Designing a minibinder against a DALR anticodon-binding domain

The target is a DALR anticodon-binding domain-containing protein from Veillonellaceae, and the sequence used here may be just one domain of it. The binding site is a largely helical surface, with hydrophobic patches bordered by charged and polar side chains.

Target sequence: DTRNASEAAKRADALIRADLMSQTELLQAYTRVGNMVKDADDTQVNPDLFETEEERALYGAVVAMQANLPQKYAVYDYAGAAEVLAEGIGAINAFLDNVLVMHKDEAVKQNRLNLLTLTFSLIQPIGDIKKLS

Starting design, a helical minibinder of 70 residues: SSEEELKELIKLVKEVLDIYDSGNPDAEALKKVARRAYELAERSKNPFISALAYYIAIRTLELAKAVESQ

Predicted complex (target, then binder):
């Protein structure tokens, strides 16, 4: 039936558009992190220096993602990796929206930057390039 | 760098959405964006970014084909 085929085509287009929008949300969160840290490589996070619930929540999300990402990357399941990484979007945005990264105390400031650097490392899935060469 | 490639990928997706959401979406414009996403996928050394760029390229081509059939 041409009417049903036309309605199915409109739904397919809408699903593609919605999917691309959700990819944008994921990309934006990790790009915000990347902008803050660029080529930094210090990922040493000291939880004793956390002052905010947002720091604790982001670190908890990072630890959970670290537990689940290697299995996805090991079998080149990048769609599955994106699903895991999407679980961090809320914590990333809450941290970046509410926590002053450039804190006056240098140890607190560096710890916040290290937490973001650790977060950004999650999308570098080969982990250690030396292991792959 | 990965952050620069993420910014590029965001820009590409936004271009796709702008083209598709226009009052008269241009299938050839969509195909050009898809090719740019494919080129990013081919040159990126970050496998996650490369895979996501391929996915975006494919989905954009699907939109272009849908627009052509109208």
């Amino acid at each position: 039936d041409t009417r049903n085929a036309s309605e199915a085509a409109k739904r397919a287009d809408a699903l593609i558009r919605a999917d691309l929008m959700s990819q944008t949300e994921l990309l934006q969160a990790y790009t915000r992190v990347g902008n803050m840290v660029k080529d930094a490589d210090d990922t040493q996070v000291n939880p004793d220096l956390f002052e905010t619930e947002e720091e604790r929540a982001l670190y908890g999300a990072v630890v959970a993602m670290q537990a689940n990402l290697p299995q996805k990357y090991a079998v080149y399941d990048y769609a599955g990796a994106a699903e895991v990484l999407a679980e961090g979007i809320g914590a990333i945005n809450a941290f970046l929206d509410n926590v002053l990264v450039m804190h006056k105390d240098e140890a607190v400031k560096q710890n916040r930057l290290n937490l973001l650097t650790l977060t950004f490392s999650l999308i570098q899935p080969i982990g250690d390039i030396k292991k792959l060469s | 760098s990965s952050e620069e490639e993420l910014k590029e990928l965001i820009k590409l997706v936004k271009e796709v959405l702008d083209i598709y959401d226009s009052g008269n979406p241009d299938a050839e414009a969509l195909k050009k964006v898809a090719r740019r996403a494919y080129e990013l996928a081919e040159r990126s050394k970050n496998p996650f970014i490369s895979a996501l760029a391929y996915y975006i390229a494919i989905r954009t081509l699907e939109l272009a084909k849908a627009v052509e059939s109208q």

The binder's first helix lies along the target from Asp13 to Lys38 and also meets target Phe120 and Ile123. Its third helix runs from the area around target Tyr78 toward target Ile16 and Asp19. Every structure and outcome here comes from computation, with nothing measured in a lab. Each variant is made from the running best and compared with it, and all mutations are in the binder.

S2M is predicted to impair binding. Binder Ser2 only grazes target Phe120 and Gln124, whereas methionine settles against both and against Ile123. The extra contact does not explain the decline, though serine may be better suited to the exposed start of a helix. The starting design remains the running best.

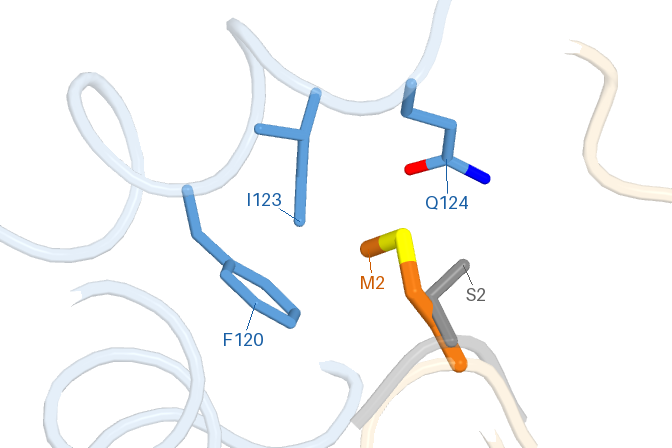
S2M beside target Phe120, Ile123 and Gln124, with the old side chain in gray, the new one in orange and target residues in blue. Only one of the repeated predictions is pictured each time, with dashes for its possible hydrogen bonds; the text follows the consensus of the predictions, so the two can differ.

With N46Y, predicted affinity falls. Binder Asn46, in the loop before the third helix, hydrogen-bonds to the backbone of target Ile123. Tyrosine trades that bond for packing on target Gln124 and Ile126, and nearby binder Phe48 loses touch with target Tyr78 and Pro125. The small amide probably helps seat this end of the helix, and it stays.

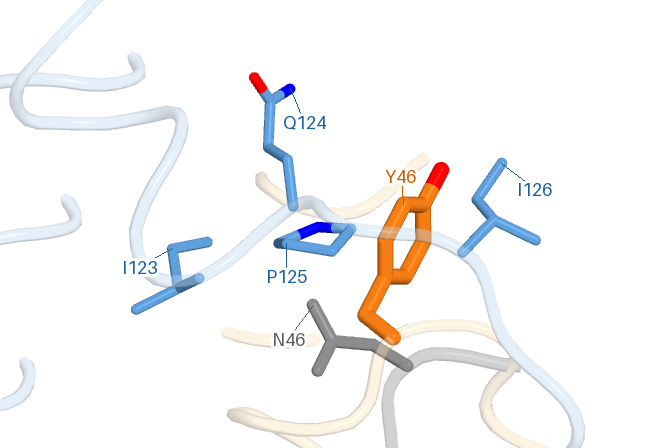
N46Y with target Ile123, Gln124, Pro125 and Ile126.

A66I is predicted to be tolerated, with no real change. Binder Ala66, late in the third helix, brushes target Asp13, while isoleucine rests on both Ala12 and Asp13. Binder Leu17 also picks up target Leu20. There seems to be room for bulk here but little reward, so alanine is kept.

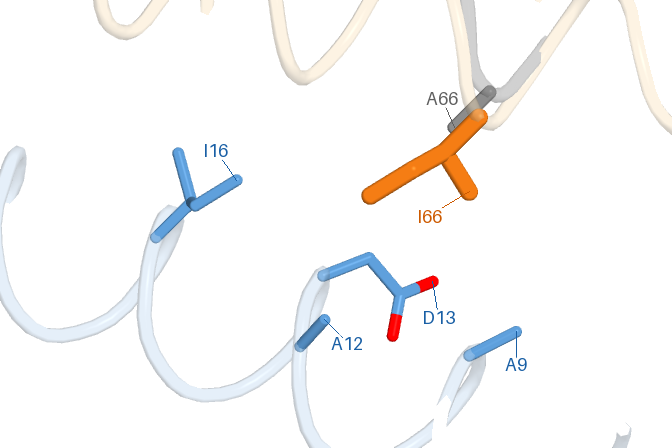
A66I with target Ala9, Ala12, Asp13 and Ile16.

K14E is expected to enhance affinity, and it becomes the running best. Lysine and glutamate at this first-helix position both make only glancing contact with target Gln28, so the contacts offer no explanation. Reversing the charge might improve longer-range electrostatics or the stability of the binder's own helix.

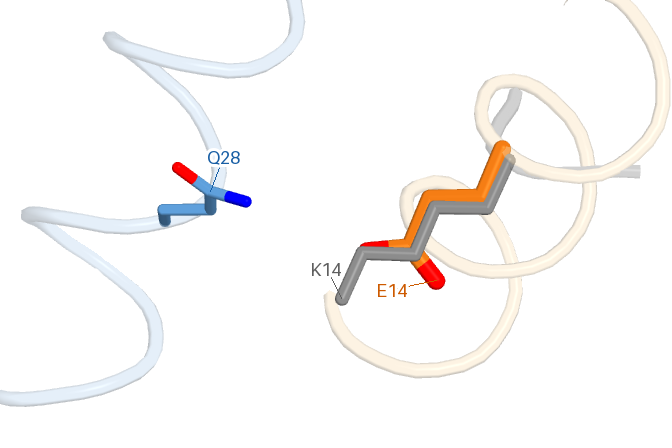
K14E beside target Gln28.

Y55I is predicted to be severely damaging. From the third helix, binder Tyr55 hydrogen-bonds to target Asp19 and lies against Asp19 and Gln23. Isoleucine, shorter and unable to donate that bond, makes no lasting contact. Binder Arg59 gains target Leu20, but binder Leu52 loses target Leu27. Tyrosine stays, and its combination of reach, ring and hydroxyl is probably what matters.

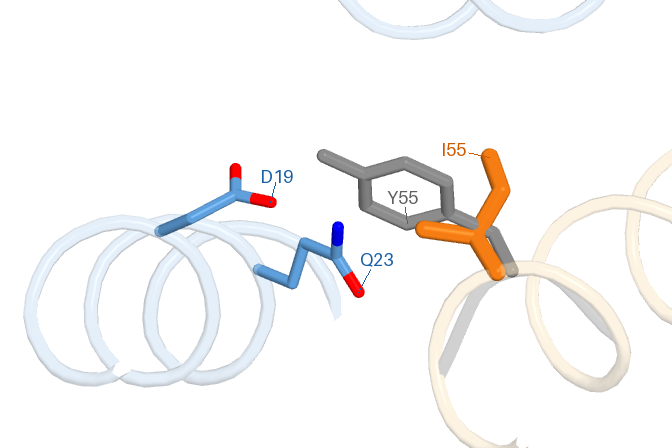
Y55I with target Asp19 and Gln23.

Y20K+Y55Q is inferior by the score and is set aside. Binder Tyr20, on the first helix, hydrogen-bonds to target Asp13 and packs on Asp13 and Arg17, whereas lysine offers only a salt bridge to Asp13. Gln55 keeps the hydrogen bond to target Asp19 without the ring's packing, and binder Leu52 and Ile56 lose target Leu27 and Leu20, respectively. Polar links alone may not replace aromatic surface, although the cost cannot be divided between the mutations.

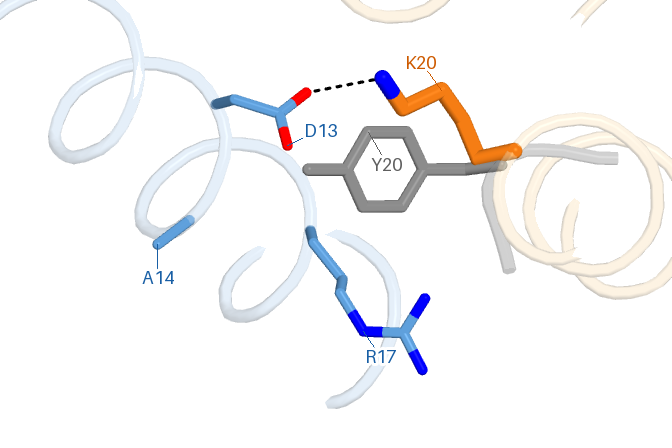
Y20K with target Asp13, Ala14 and Arg17.

F48Y sends predicted affinity sharply down. Binder Phe48, early in the third helix, fills a pocket lined by target Tyr73, Tyr78, Ala81, Ala82, Leu85, Ile123 and Pro125. With tyrosine, the complex can no longer be modelled reliably. The added hydroxyl plausibly finds too little space or no partner in this hydrophobic enclosure, and phenylalanine is retained.

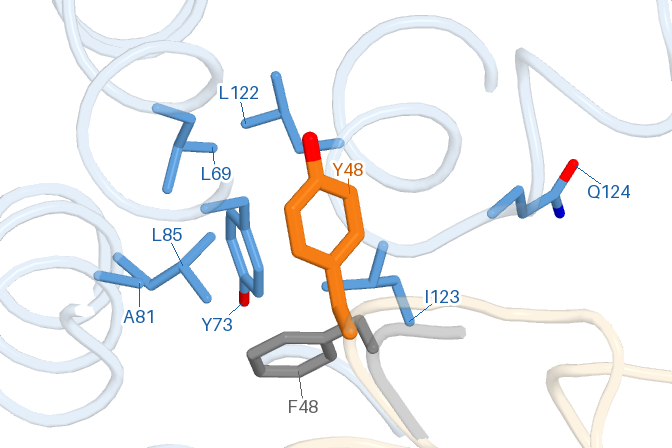
F48Y with target residues including Tyr73, Ala81, Leu85 and Ile123.

R59Q is predicted to impair binding heavily. Binder Arg59, on the third helix, lays its long side chain on target Ile16 and forms a salt bridge with Asp19. Glutamine is shorter and neutral, and the variant yields no trustworthy binding geometry. Arginine stays, and its charge pair likely helps fix the binder's position.

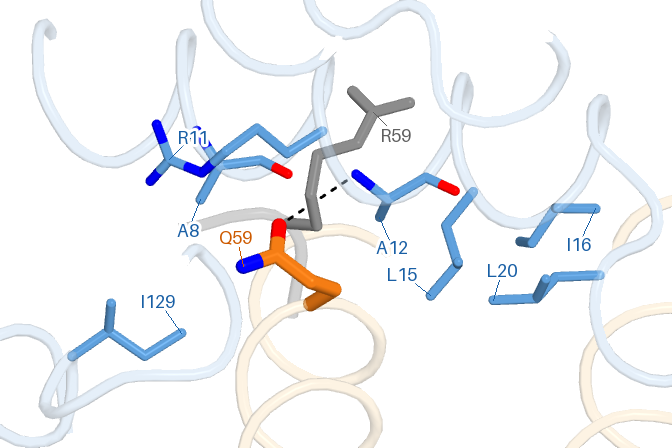
R59Q with target residues including Ala12, Leu15, Ile16 and Leu20.

E3L is predicted to be advantageous and joins K14E in the running best. Near the start of the first helix, binder Glu3 lies against target Gly34 and Lys38, while leucine covers Thr31, Gly34 and Asn35. Binder Leu6 gains target Ile123, binder Leu52 gains target Gln23, and binder Lys7 is no longer close to the like-charged target Lys38. Glycine leaves a shallow hollow on a helix, which a nonpolar side chain may fill better than a carboxylate.

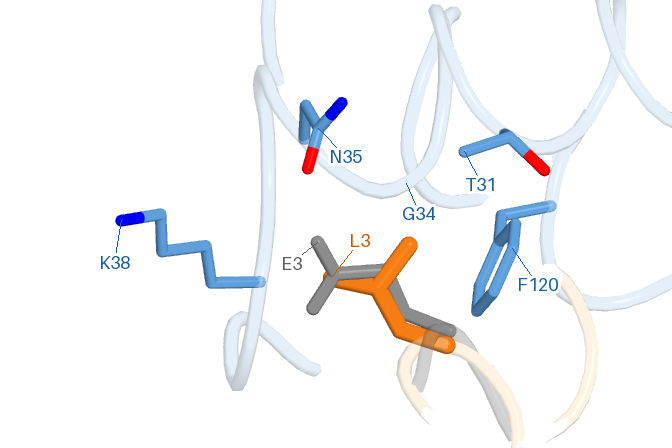
E3L with target Thr31, Gly34, Asn35, Lys38 and Phe120.

L63N is expected to reduce affinity. Binder Leu63, on the third helix, touches target Asp13 and Ile16, and asparagine retains only Ile16. Binder Tyr20 also loses its hydrogen bond to target Asp13, while new packing elsewhere on target Leu20 and Gln124 fails to compensate. A polar amide is probably poor cover for the target's isoleucine, so leucine stays.

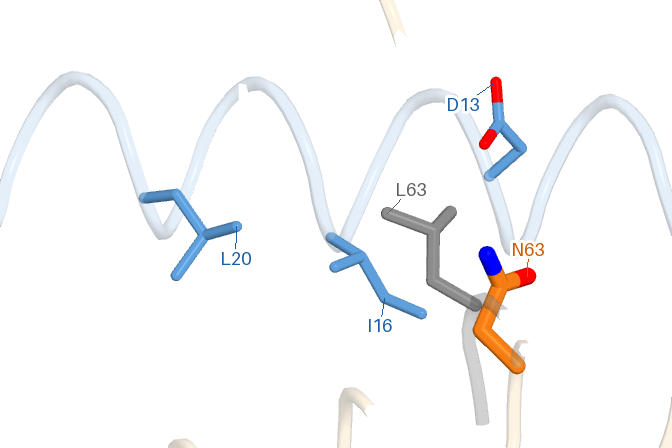
L63N with target Asp13, Ile16 and Leu20.

For S2I+L3E, predicted affinity falls steeply. Binder Ile2 packs on target Phe120 and Gln124, where serine made little contact. Glu3 touches target Gly34 and Phe120 but gives up leucine's hold on Thr31 and Asn35, although binder Leu6 gains Thr31. Undoing the favorable E3L presumably contributes, but the share due to isoleucine is unknown. Neither mutation is kept.

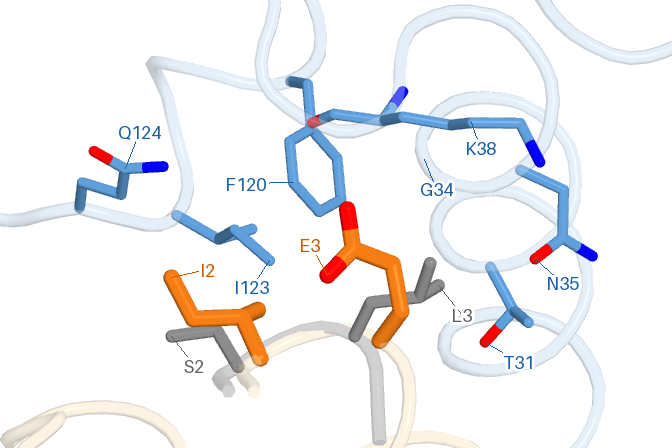
S2I+L3E with target residues including Thr31, Gly34, Asn35, Phe120 and Gln124.

L3M is inferior by the score, leaving leucine in place. Methionine at binder position 3 still reaches target Gly34 and Asn35 but misses Thr31. Glutamate misses it too, which suggests that leucine's branched shape matters as well as its hydrophobicity.

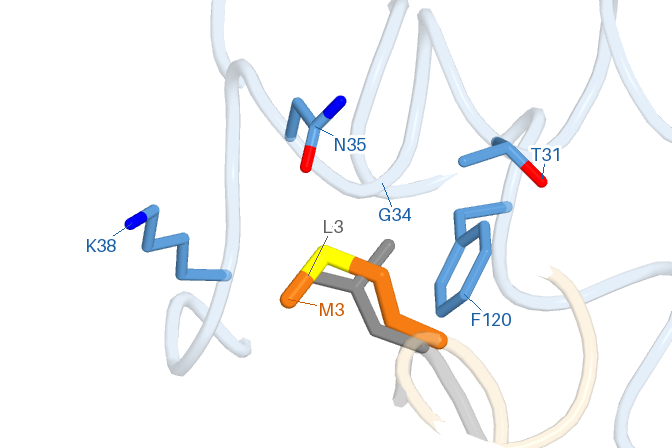
L3M with target Thr31, Gly34, Asn35, Lys38 and Phe120.

S2G is predicted to be damaging. Binder Ser2 just skims target Ile123 and Gln124, and glycine has no consistent contact at all. So small a loss hardly explains the result. Since methionine also fares worse, the retained serine may matter more for stabilizing the start of the helix than for touching the target.

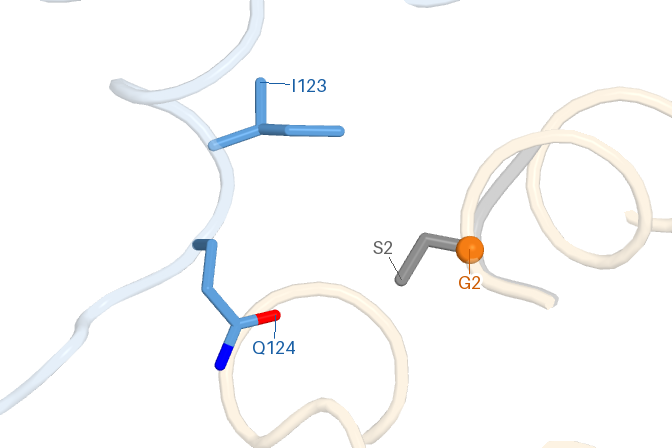
S2G beside target Ile123 and Gln124.

L6V+E62H is expected to reduce affinity greatly and is dropped. Binder Leu6, on the first helix, packs on target Phe120 and Ile123, while the shorter valine touches Leu27 instead. Binder Leu3 loses target Asn35, and binder Ile10 loses target Thr31. On the third helix, Glu62 and His62 each only graze target Ile16. The contacts point toward position 6, but the pair does not isolate it.

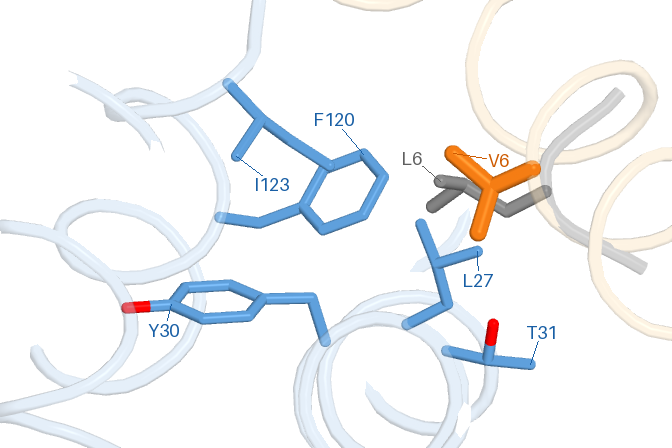
L6V with target Leu27, Tyr30, Thr31, Phe120 and Ile123.

D21Y+R59Y brings a large fall in predicted affinity. Binder Asp21 and Arg59 form salt bridges with target Arg17 and Asp19, respectively, and both bridges vanish. Tyr21 rests on target Arg17, and Tyr59 on target Ile16, Asp19 and Leu20. The binder shifts, with its Tyr20 leaving target Arg17 and its Leu63 leaving target Asp13. Aromatic packing seems a poor substitute for the charge pairs, though neither mutation can be blamed alone. Both are discarded.

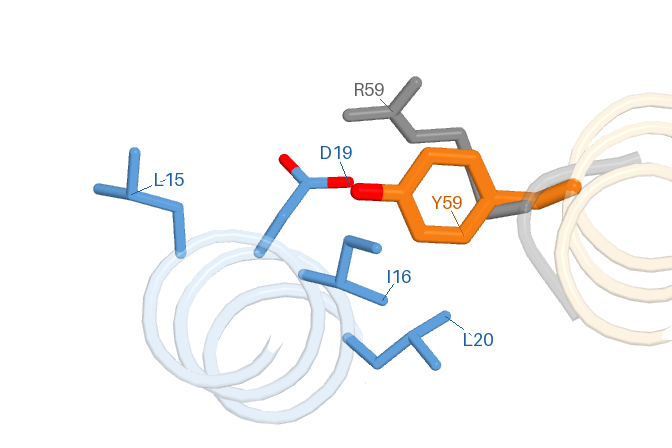
R59Y with target Leu15, Ile16, Asp19 and Leu20.

L6N is predicted to be strongly damaging. In place of binder Leu6's packing on target Phe120 and Ile123, asparagine makes only faint contact with those residues and with Leu27, Tyr30 and Thr31. This mostly nonpolar patch probably offers an amide little in return for shedding water. Leucine stays, and the result fits the idea that valine also covers the patch too poorly.

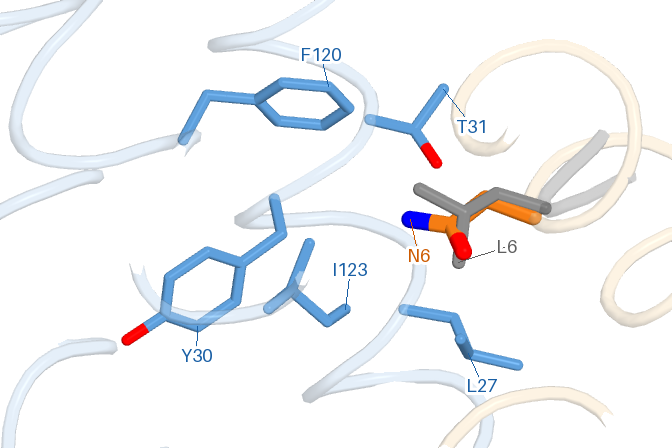
L6N with target Leu27, Tyr30, Thr31, Phe120 and Ile123.

D21E+F48L leaves predicted affinity about level. Binder Glu21 fails to maintain aspartate's salt bridge with target Arg17. Binder Leu48 touches target Tyr78, Ile123 and Pro125 but lacks phenylalanine's reach to Tyr73, Ala81, Ala82 and Leu85, and binder Leu52 loses target Gln23 and Leu27. These losses do not explain the even result. The pocket may accept a smaller hydrophobe and the bridge may be dispensable, though the mutations could offset each other. The running best is unchanged.

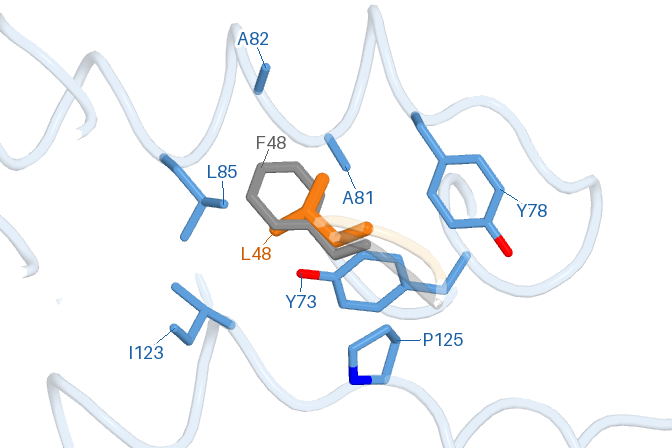
F48L with target Tyr73, Tyr78, Ala81, Ala82, Leu85, Ile123 and Pro125.

I10L+A51S is predicted to improve binding, and both mutations enter the running best. On the first helix, binder Leu10 keeps isoleucine's contacts with target Leu27 and Gln28 while exchanging Thr31 for Thr24. On the third, Ser51 rests on target Tyr78 as alanine does, and binder Leu52 loses target Gln23. Leucine may fit better and generally favors helices more than isoleucine, but the credit belongs to the pair.

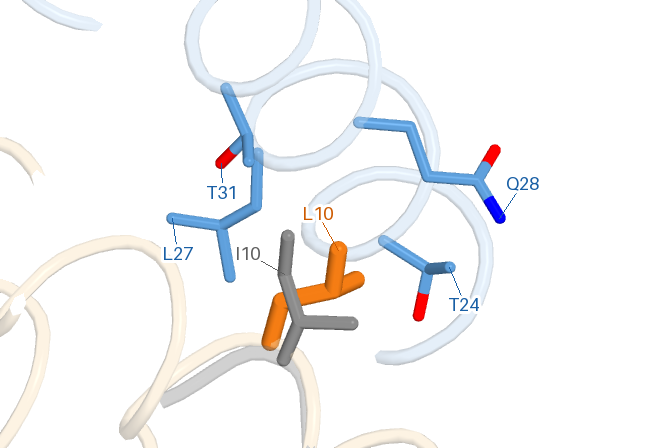
I10L with target Thr24, Leu27, Gln28 and Thr31.

L9F is far inferior by the score and is not kept. Both leucine and phenylalanine at this first-helix position pack on target Leu27. With the ring present, binder Val16 gains target Leu20, but binder Leu52 loses target Leu27 and binder Leu3 loses target Asn35. The larger side chain may crowd its neighbors and disturb how the helices sit on the target.

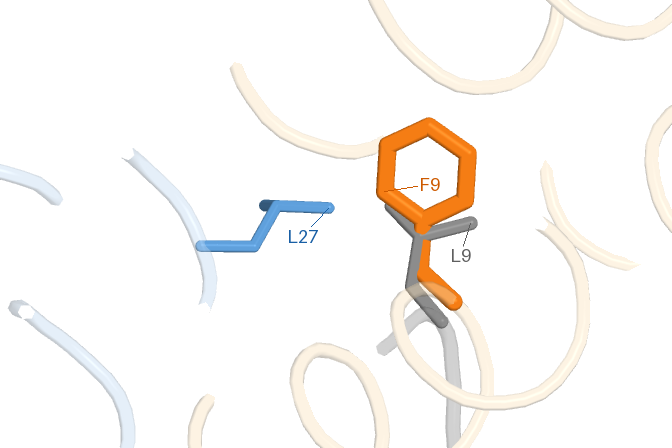
L9F beside target Leu27.

The best design overall carries E3L+I10L+K14E+A51S. It is far superior to the starting design by the score, and its interface is modelled with confidence.

Final design: SSLEELKELLKLVEEVLDIYDSGNPDAEALKKVARRAYELAERSKNPFISSLAYYIAIRTLELAKAVESQ

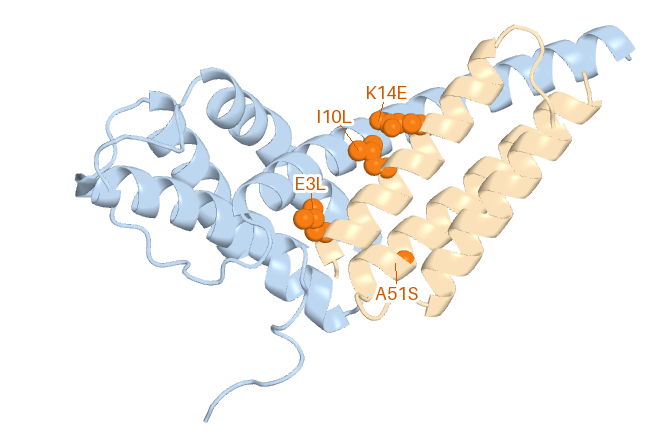
The whole final complex, with the target in pale blue, the binder in pale orange and side chains that differ from the start as orange spheres.

The predictions favor well-fitted hydrophobic side chains along the binder's first helix: Leu3 over target Thr31, Gly34 and Asn35, Leu6 against target Phe120 and Ile123, and Leu9 on target Leu27. Leu10 joins them, though it is tested only with Ser51. On the third helix, they favor a nonpolar residue at position 48 for the pocket by target Tyr78, with phenylalanine reaching furthest in, and Leu63 over target Ile16.

Among polar contacts, the predictions favor binder Tyr55 and Arg59 engaging target Asp19 while also packing on the target, and binder Asn46 bonding to the backbone of target Ile123. Binder Tyr20 and Asp21 meet target Asp13 and Arg17, but their separate value is unresolved. Binder Ser2 and Glu14 are preferred despite making little contact.

The choices to avoid, by these predictions, are a hydroxyl on the ring at binder position 48, polar replacements for the leucines at 3, 6 and 63, bulky rings at 9 and 46, and losing the reach or polar tip of Tyr55 or Arg59. Extra contact at the edges, as at positions 2 and 66, brings no predicted gain.